Engineering a nanobody against RaiA

An arginine projected from a helix of RaiA, a ribosome-associated translation inhibitor from an Acidobacteriota bacterium, placing a positive charge at the end of a stretch rich in glutamate and alanine. This surface was the target for a 115-residue nanobody. All structures and changes in binding described here came from computation, not measurement.

Target sequence: MTSGGGQPVRLNLTGRHVSISEELHALVEAQVERVDRIMKDSAVSARVVLDLEGGRHCVDVKVHAREDHILPGAAEAESWDASLHAAFDKVLHQAHTVKGKWESRNRRGAKAGAVPGKPPETATA

Starting nanobody: QVQLQESGGGLVQPGGSLRLSCAASGSDLDIYLMGWYRQPPGKQREWVATITSGGIAYYADSVKGRFAISRDNAKNTVYLQMNDLKPEDTAVYYCNAQSSFLPSWGQGTQVTVSS

This is the structural model for those sequences.
């Protein structure tokens, strides 16, 4: 099966008070793939900051999408799996909202040839 | 919760091959990530490979080129094809799945590589 031809989402991953192991990097990449799948090439890049503070696994995500939409997500949990999932779920919720706006705009464009019903009503009697 | 069942482990000679399977079932099958970990005798668990629901695979350096992870979404099953097995691959292999809840783990399947 051939993969779609879009460009991969560019990932910028930073660790604060935590080293990024191969496993942790793979977990982040898997979450970025979730975003890429939903947004179907509308996501351009993802900035992910991981911070381990007092046992709390803190994640801050910003996904840059087309038309300069920025989709933030942040979460804390007791494991990287849980905090990454929660942060990216917030991103995906916003991604669905943004897609809805694009699809609504496209529907208006597709109806450009349709004639509105009646002319504007004037103050004539 | 997701329940996981591993199979396919066994005894094999160096240079041999095995194929591990892990079937997922349960009431919540929104599984976006599946993977394999292993615990060699007397050592800590280590990551082996991970695959996304879209089929993108990641591997630990120690197994690249020898192991291949794949996934059958229709069966909710992940596979680990292990080729050119070496004694250092001897371990209990655990399947892992991630969904909307905390990660789920299988009970493990023993792989032993010895002459």
């Amino acid at each position: 099966m051939t993969s779609g031809g879009g460009q991969p989402v560019r990932l910028n991953l930073t660790g604060r008070h935590v080293s990024i192991s191969e496993e942790l990097h793979a977990l982040v990449e898997a979450q970025v793939e979730r975003v890429d799948r939903i947004m179907k090439d509308s996501a351009v890049s993802a900035r992910v900051v991981l911070d381990l503070e007092g046992g709390r696994h803190c994640v801050d995500v910003k996904v840059h999408a087309r038309e300069d939409h920025i989709l933030p997500g942040a979460a804390e949990a007791e494991s990287w799996d849980a905090s990454l999932h929660a942060a990216f779920d917030k991103v995906l919720h916003q991604a669905h909202t943004v897609k809805g706006k694009w699809e609504s705009r496209n529907r208006r464009g597709a109806k450009a040839g349709a004639v509105p019903g009646k002319p504007p009503e004037t103050a004539t009697a | 919760q997701v329940q996981l069942q591993e199979s396919g482990g066994g005894l094999v000679q160096p240079g041999g091959s095995l194929r591990l399977s892990c079937a997922a079932s349960g009431s919540d099958l929104d599984i976006y990530l599946m993977g394999w970990y292993r615990q060699p005798p007397g050592k800590q668990r280590e990551w082996v490979a991970t695959i996304t629901s879209g089929g993108i695979a990641y591997y630990a350096d120690s197994v690249k080129g020898r192991f291949a992870i794949s996934r059958d979404n229709a069966k909710n099953t992940v596979y680990l094809q292990m080729n050119d097995l070496k004694p250092e691959d001897t371990a209990v292999y655990y399947c892992n799945a991630q969904s909307s809840f905390l990660p789920s783990w299988g009970q493990g399947t023993q792989v032993t590589v010895s002459s």

Residues are numbered sequentially along each chain, without an antibody numbering scheme. Each mutant was made from, and compared with, the best design so far, called the parent.

1. With Y to F at position 58, in CDR2, predicted binding was compromised. The tyrosine had rested against target A26 and E29, whereas the mutant could not be placed with confidence. Only a hydroxyl had been removed, and the original contacts did not explain its importance. The parent was kept.

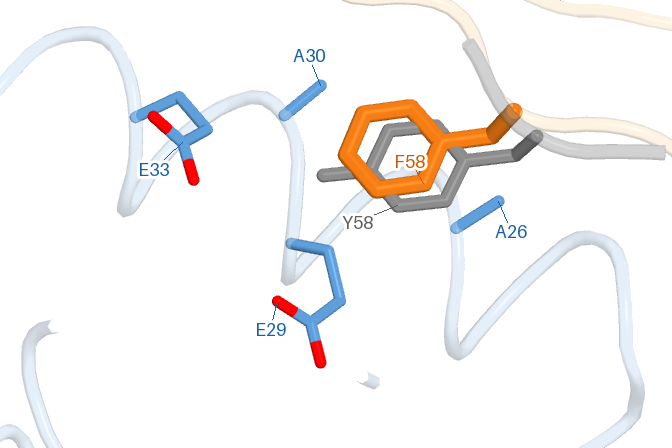
Y to F at position 58 near target A26 and E29, with the old side chain gray, the new one orange and target residues blue. Dashes in these pictures mark polar contacts in a single prediction; a bond that most other predictions lack is treated as absent in the text.

2. After Y to D at position 32, S to Q at 53 and P to E at 103, the nanobody was predicted to hold the target far more loosely than the parent did. Binder Y32 had lain against target R34 and H85, S53 had hydrogen-bonded to target R37, and P103 had grazed target D81. No reliable complex emerged, and the set was dropped. Placing glutamate near an aspartate may have contributed.

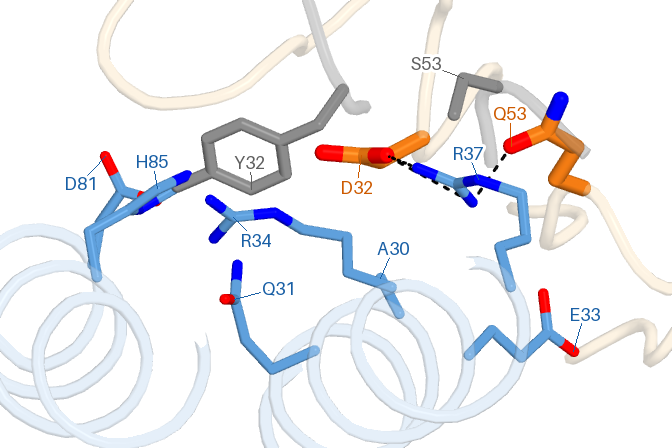
Y to D at position 32 and S to Q at 53, near target R34, R37 and H85.

3. With Y to D at position 32, S to K at 53 and S to I at 100, computed binding was far worse, and the parent stayed. The mutant's position on the target was uncertain. Lysine may have been repelled by target R37, the former partner of S53, while isoleucine added bulk where S100 had brushed target H85. No replacement could be blamed individually.

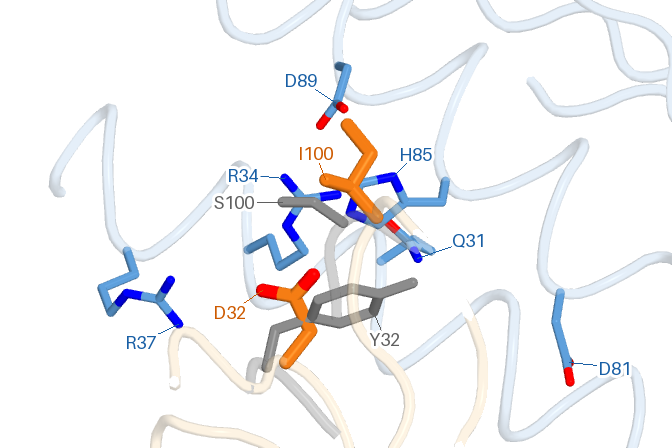
S to I at position 100 and Y to D at 32, overlaid on the parent complex near target R34 and H85.

4. Against T to R at position 52 and Q to K at 98, the parent remained by far the better predicted binder. Its T52 had fitted against target A30 and E33, and Q98 had just reached target L27 and D81. The mutant had no dependable placement. Although both new charges suited the nearby acids in principle, arginine may have been too large to lie so close to the helix.

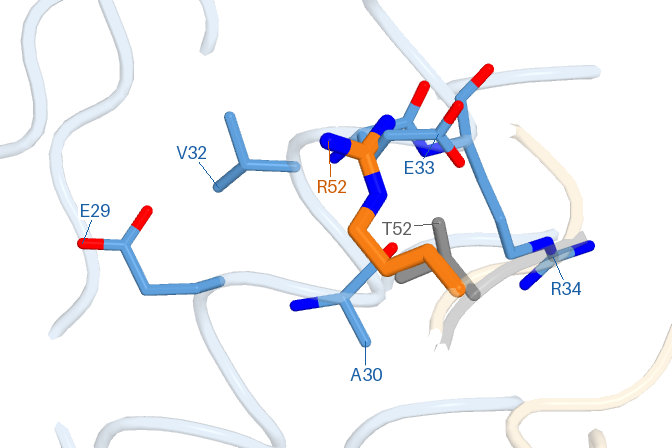
T to R at position 52, overlaid on the parent complex near target A30 and E33.

5. With S to T at position 53 and S to K at 99, expected binding was essentially untouched. Threonine, which also bears a hydroxyl, preserved the hydrogen bond to target R37. Position 99 lost its backbone hydrogen bond to target H85, and binder T52 lost its packing with target E33, while binder F101 gained contact with target A82. These changes may have cancelled, and neither replacement was kept.

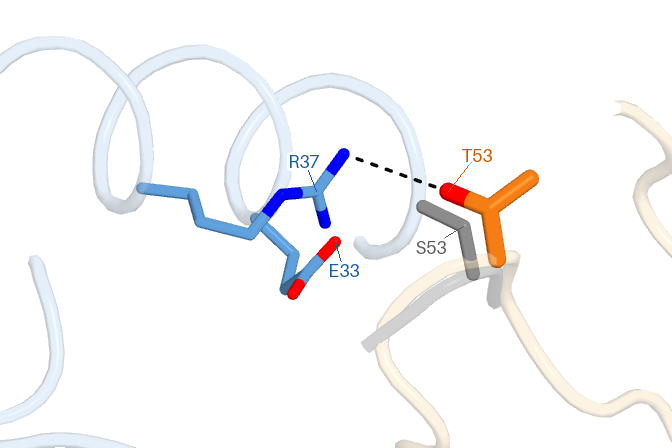
S to T at position 53, beside target E33 and R37.

6. After G to K at position 54 and Q to H at 98, the modelled nanobody held the target more tightly and became the parent. Both old residues had made only glancing contacts. K54 now lay along target E33, made a backbone hydrogen bond with it and formed a salt bridge with target D36. H98 packed against target L27 and hydrogen-bonded to D81. Either replacement could have helped by partnering an acidic side chain, though the whole nanobody also shifted.

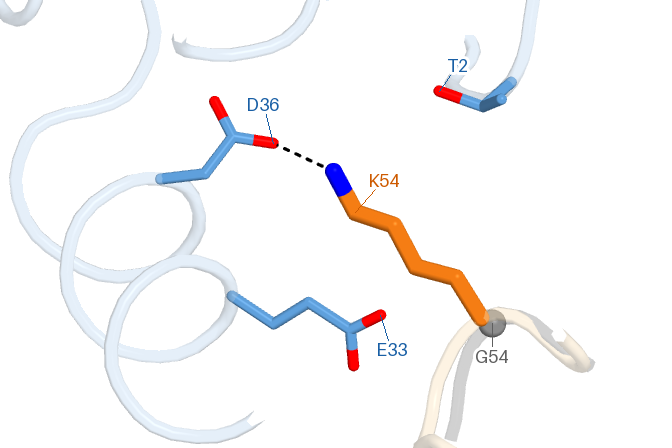
G to K at position 54 near target E33 and D36, with the earlier binder overlaid on the new complex.

7. With K to I at position 54, H to W at 98 and F to Y at 101, predicted binding was far worse. No convincing complex was found, and the parent stood. Isoleucine could not reproduce the salt bridge to target D36, and tryptophan may have crowded target L27 and D81. The effect of adding a hydroxyl to the ring that touched target A82 could not be separated from these.

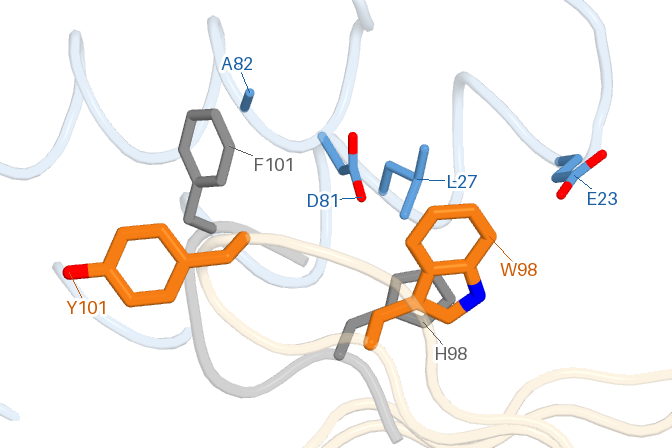
H to W at position 98 and F to Y at 101, near target L27, D81 and A82.

8. With S to G at position 100, the parent was outperformed in the prediction, and glycine was carried forward. Serine had skimmed target H85, and glycine only skimmed H85 and D81, but neighboring binder F101 gained packing against target A86. Removing the side chain perhaps let CDR3 settle more comfortably against the helix.

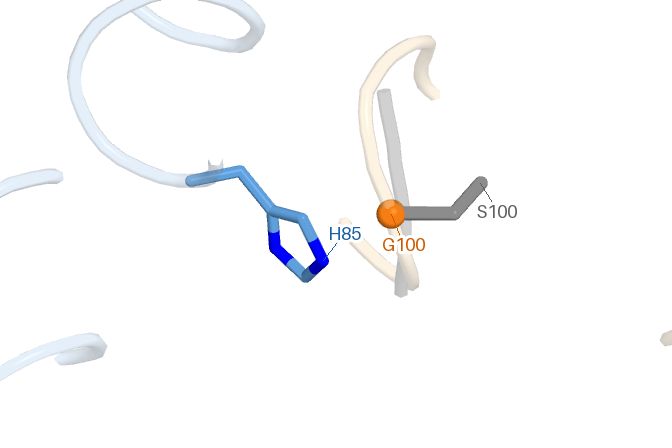
S to G at position 100, beside target H85.

9. Replacing L with Y at position 33 and T with W at 52 severely compromised predicted binding. Binder L33 had covered target A26, L27 and A30, while T52 had touched target E29 and hydrogen-bonded to E33. Large aromatic rings probably did not fit this close approach, although the mutant's geometry was unresolved. Both replacements were discarded.

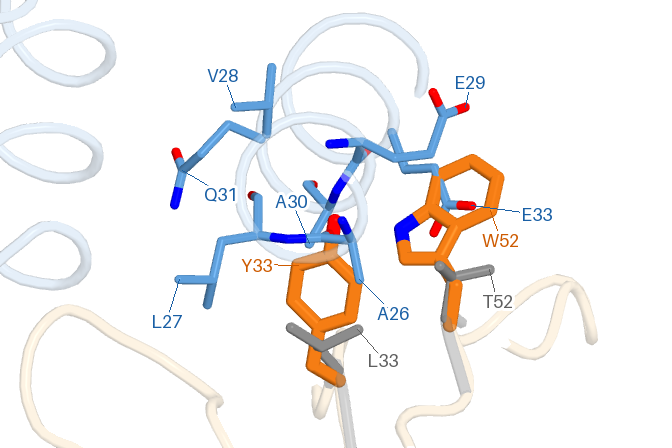
L to Y at position 33 and T to W at 52, overlaid on the parent complex near target L27, A30 and E33.

10. After Y to D at position 32, I to K at 56 and Y to F at 58, the nanobody was expected to hold on more tightly, and all were kept. Y32 had by then lacked a steady partner, but D32 packed against target R34 and formed a salt bridge with R37. K56 turned a marginal contact with target E29 into a salt bridge. F58 retained target H25 and A26 and exchanged E22 for E29. Charge pairing plausibly drove the gain, with binder D30 also engaging target R37. Both D32 and F58 had appeared in rejected mutants, suggesting that context mattered.

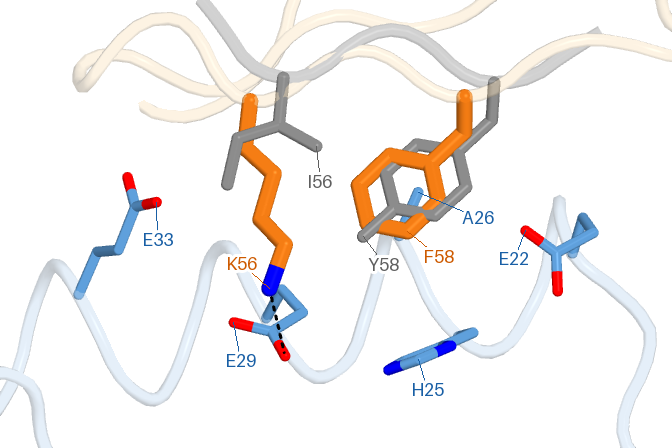
Y to F at position 58 and I to K at 56, near target H25, A26 and E29.

11. With L to Q at position 33 and F to I at 58, computed binding was much worse, and the parent was retained. The mutant had no trustworthy placement. Glutamine brought a polar amide to where leucine had met nonpolar target L27 and A30, and isoleucine removed the ring that had spanned target H25, A26 and E29. Either could have spoiled the packing.

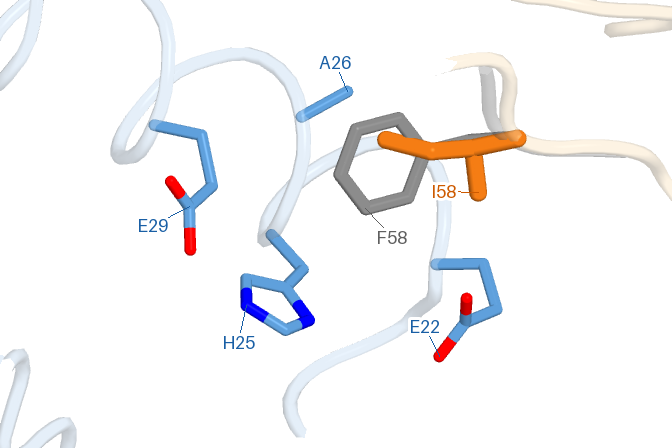
F to I at position 58, overlaid on the parent complex near target H25, A26 and E29.

12. The mutant with D to I at position 30 and F to R at 101 was predicted to outperform the parent, and succeeded it. Position 30 traded a salt bridge with target R37 for packing against that residue, while R101 lay against target H85 as phenylalanine had. The nanobody shifted, and its T50 lost packing with target A26. These contacts offered no clear explanation for the gain.

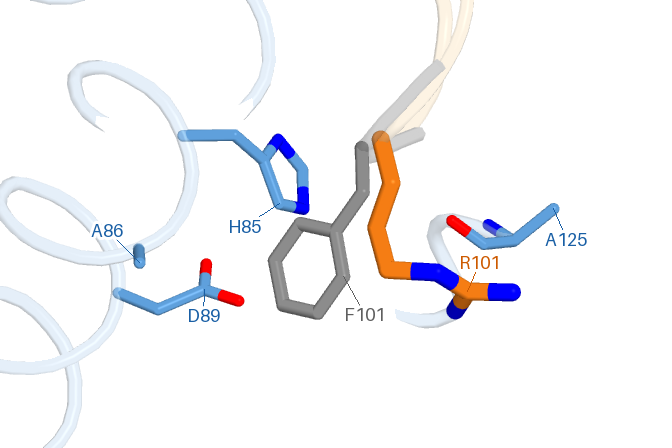
F to R at position 101, near target H85, A86 and D89.

13. With L to E at position 29 and R to V at 101, predicted binding was little changed, so the parent stayed. Binder position 29 had no lasting target contact in either form. Valine kept the packing against target H85 and added A82, suggesting that position 101 did not require a positive charge.

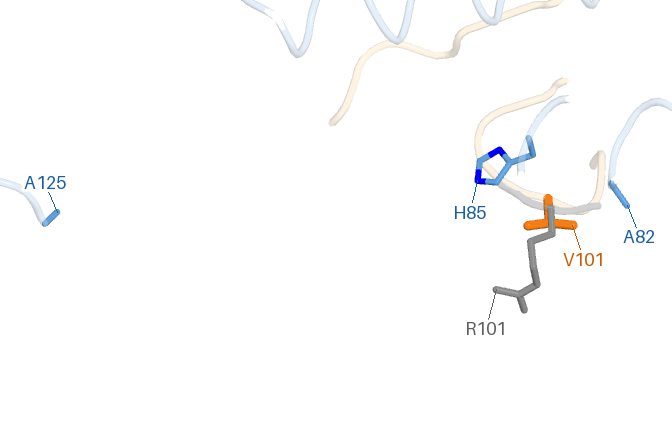
R to V at position 101, near target A82 and H85.

14. After Y to R at position 59, the modelled nanobody held on about as tightly as the parent did. Tyrosine had only grazed target E22, and arginine found no steady partner. The position appeared peripheral, and the replacement was not adopted.

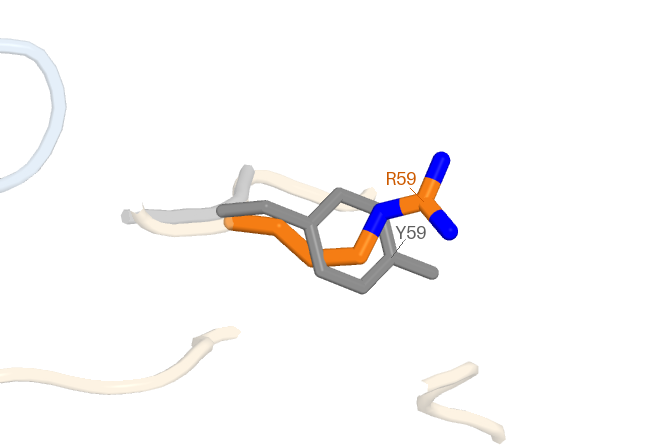
Y to R at position 59, with no target residue close enough to be drawn.

15. With L to F at position 29, T to Y at 52 and S to T at 53, expected binding was far worse. The complex was poorly defined, and the set was rejected. Binder L29 had made no steady contact, but T52 had nestled against target A30 and E33, and S53 had hydrogen-bonded to target E33 and R37. Since mutant 5 had tolerated T53, the bulky tyrosine was the likeliest cause.

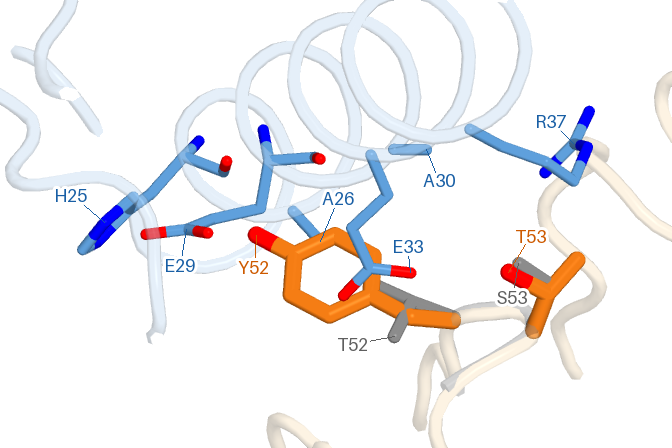
T to Y at position 52 and S to T at 53, overlaid on the parent complex near target A30, E33 and R37.

16. Against G to Q at position 100, the parent remained the better predicted binder. Its glycine by now made a backbone hydrogen bond with target H85. Glutamine lost that bond and only brushed target R34 and H85, while binder T52 lost its packing with target A30. As in mutant 8, the loop seemed to fit best without a side chain here.

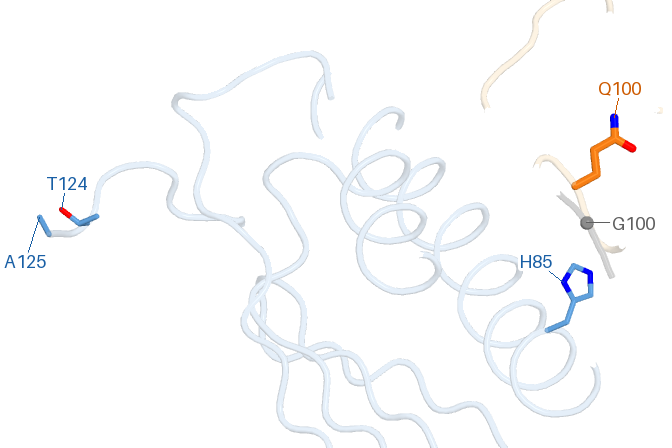
G to Q at position 100, near target H85.

17. With F to W at position 58, computed binding was compromised, and phenylalanine stayed. The larger ring kept target A26 and E29 but exchanged H25 for E22, and binder S53 lost its backbone hydrogen bond with target E33. Tryptophan may have disturbed the seating of CDR2.

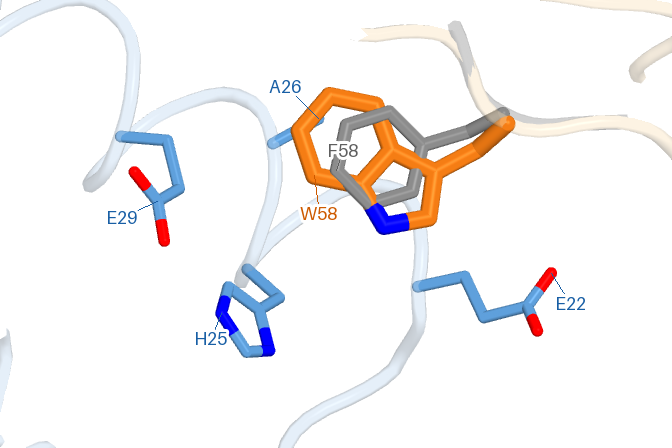
F to W at position 58 near target E22, H25, A26 and E29, with the parent overlaid on the mutant complex.

18. After I to D at position 30, T to W at 50 and G to L at 100, the nanobody was predicted to hold on far more loosely, and none was kept. D30 restored the salt bridge to target R37, and L100 preserved the backbone bond to target H85. Where threonine had scarcely reached target A26, W50 pressed against E23, A26 and L27. However, binder L33, Y37 and T52 lost packing with target A26, E23 and A30, respectively. Tryptophan may have gained its contacts by displacing its neighbors.

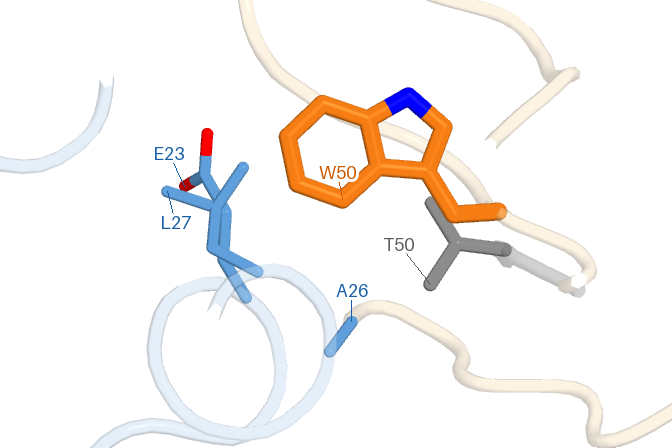
T to W at position 50, near target E23, A26 and L27.

19. With D to P at position 32, the parent was roughly matched in predicted binding and was retained. Proline still touched target R34 but gave up the salt bridges to R34 and R37, and binder I30 lost its packing with target R37. Binder R101 gained packing and a backbone-to-backbone hydrogen bond with target A82, which perhaps compensated.

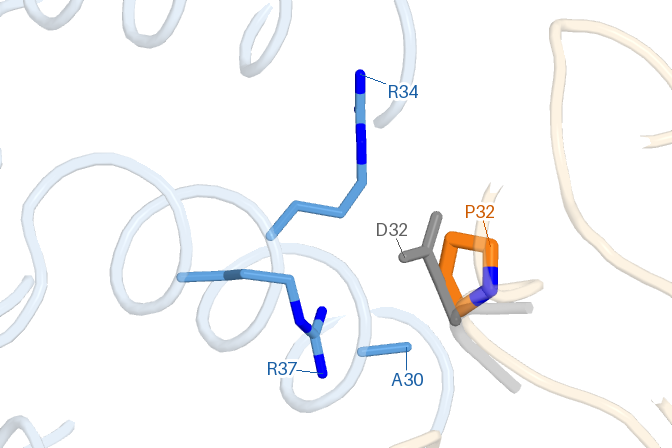
D to P at position 32, near target R34 and R37.

The best design overall was mutant 12, whose predicted binding was far better than that of the starting nanobody. It carried I30, D32, K54, K56, F58, H98, G100 and R101.

Final nanobody: QVQLQESGGGLVQPGGSLRLSCAASGSDLIIDLMGWYRQPPGKQREWVATITSKGKAFYADSVKGRFAISRDNAKNTVYLQMNDLKPEDTAVYYCNAHSGRLPSWGQGTQVTVSS

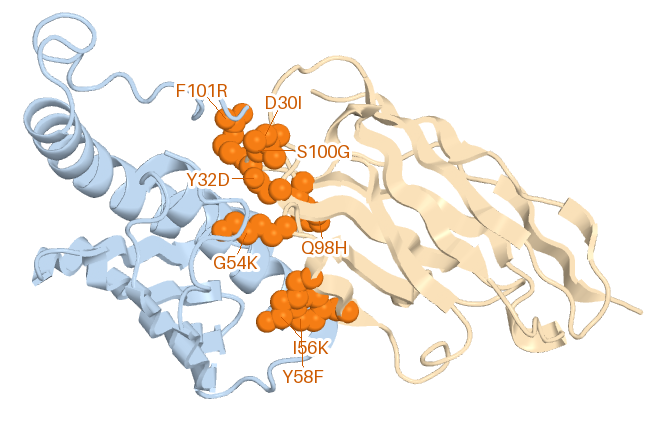
The whole final complex, with the target pale blue, the binder pale orange and side chains that differ from the start as orange spheres.

For this target, the predictions favored close nonpolar packing bordered by complementary polar groups. At the center, leucine at binder position 33 covered target A26, L27 and A30, with phenylalanine at 58 alongside. Small hydroxyl-bearing residues at 52 and 53 supplied hydrogen bonds around target E33 and R37. Lysines at 54 and 56 paired with target D36 and E29, and histidine at 98 joined target L27 and D81, although each arrived with other replacements. Glycine at 100, beside target H85, had the clearest individual support. Framework Y37 and W47 met the target around E22 and E23 but were never varied.

The predictions allowed more freedom at binder positions 29, 59 and 101, and at 32, where proline did about as well as the salt-bridging aspartate. They disfavored tryptophan at 58 and glutamine at 100 and, on the weaker evidence of combined replacements, bulky residues at 50 or 52 and the loss of leucine at 33.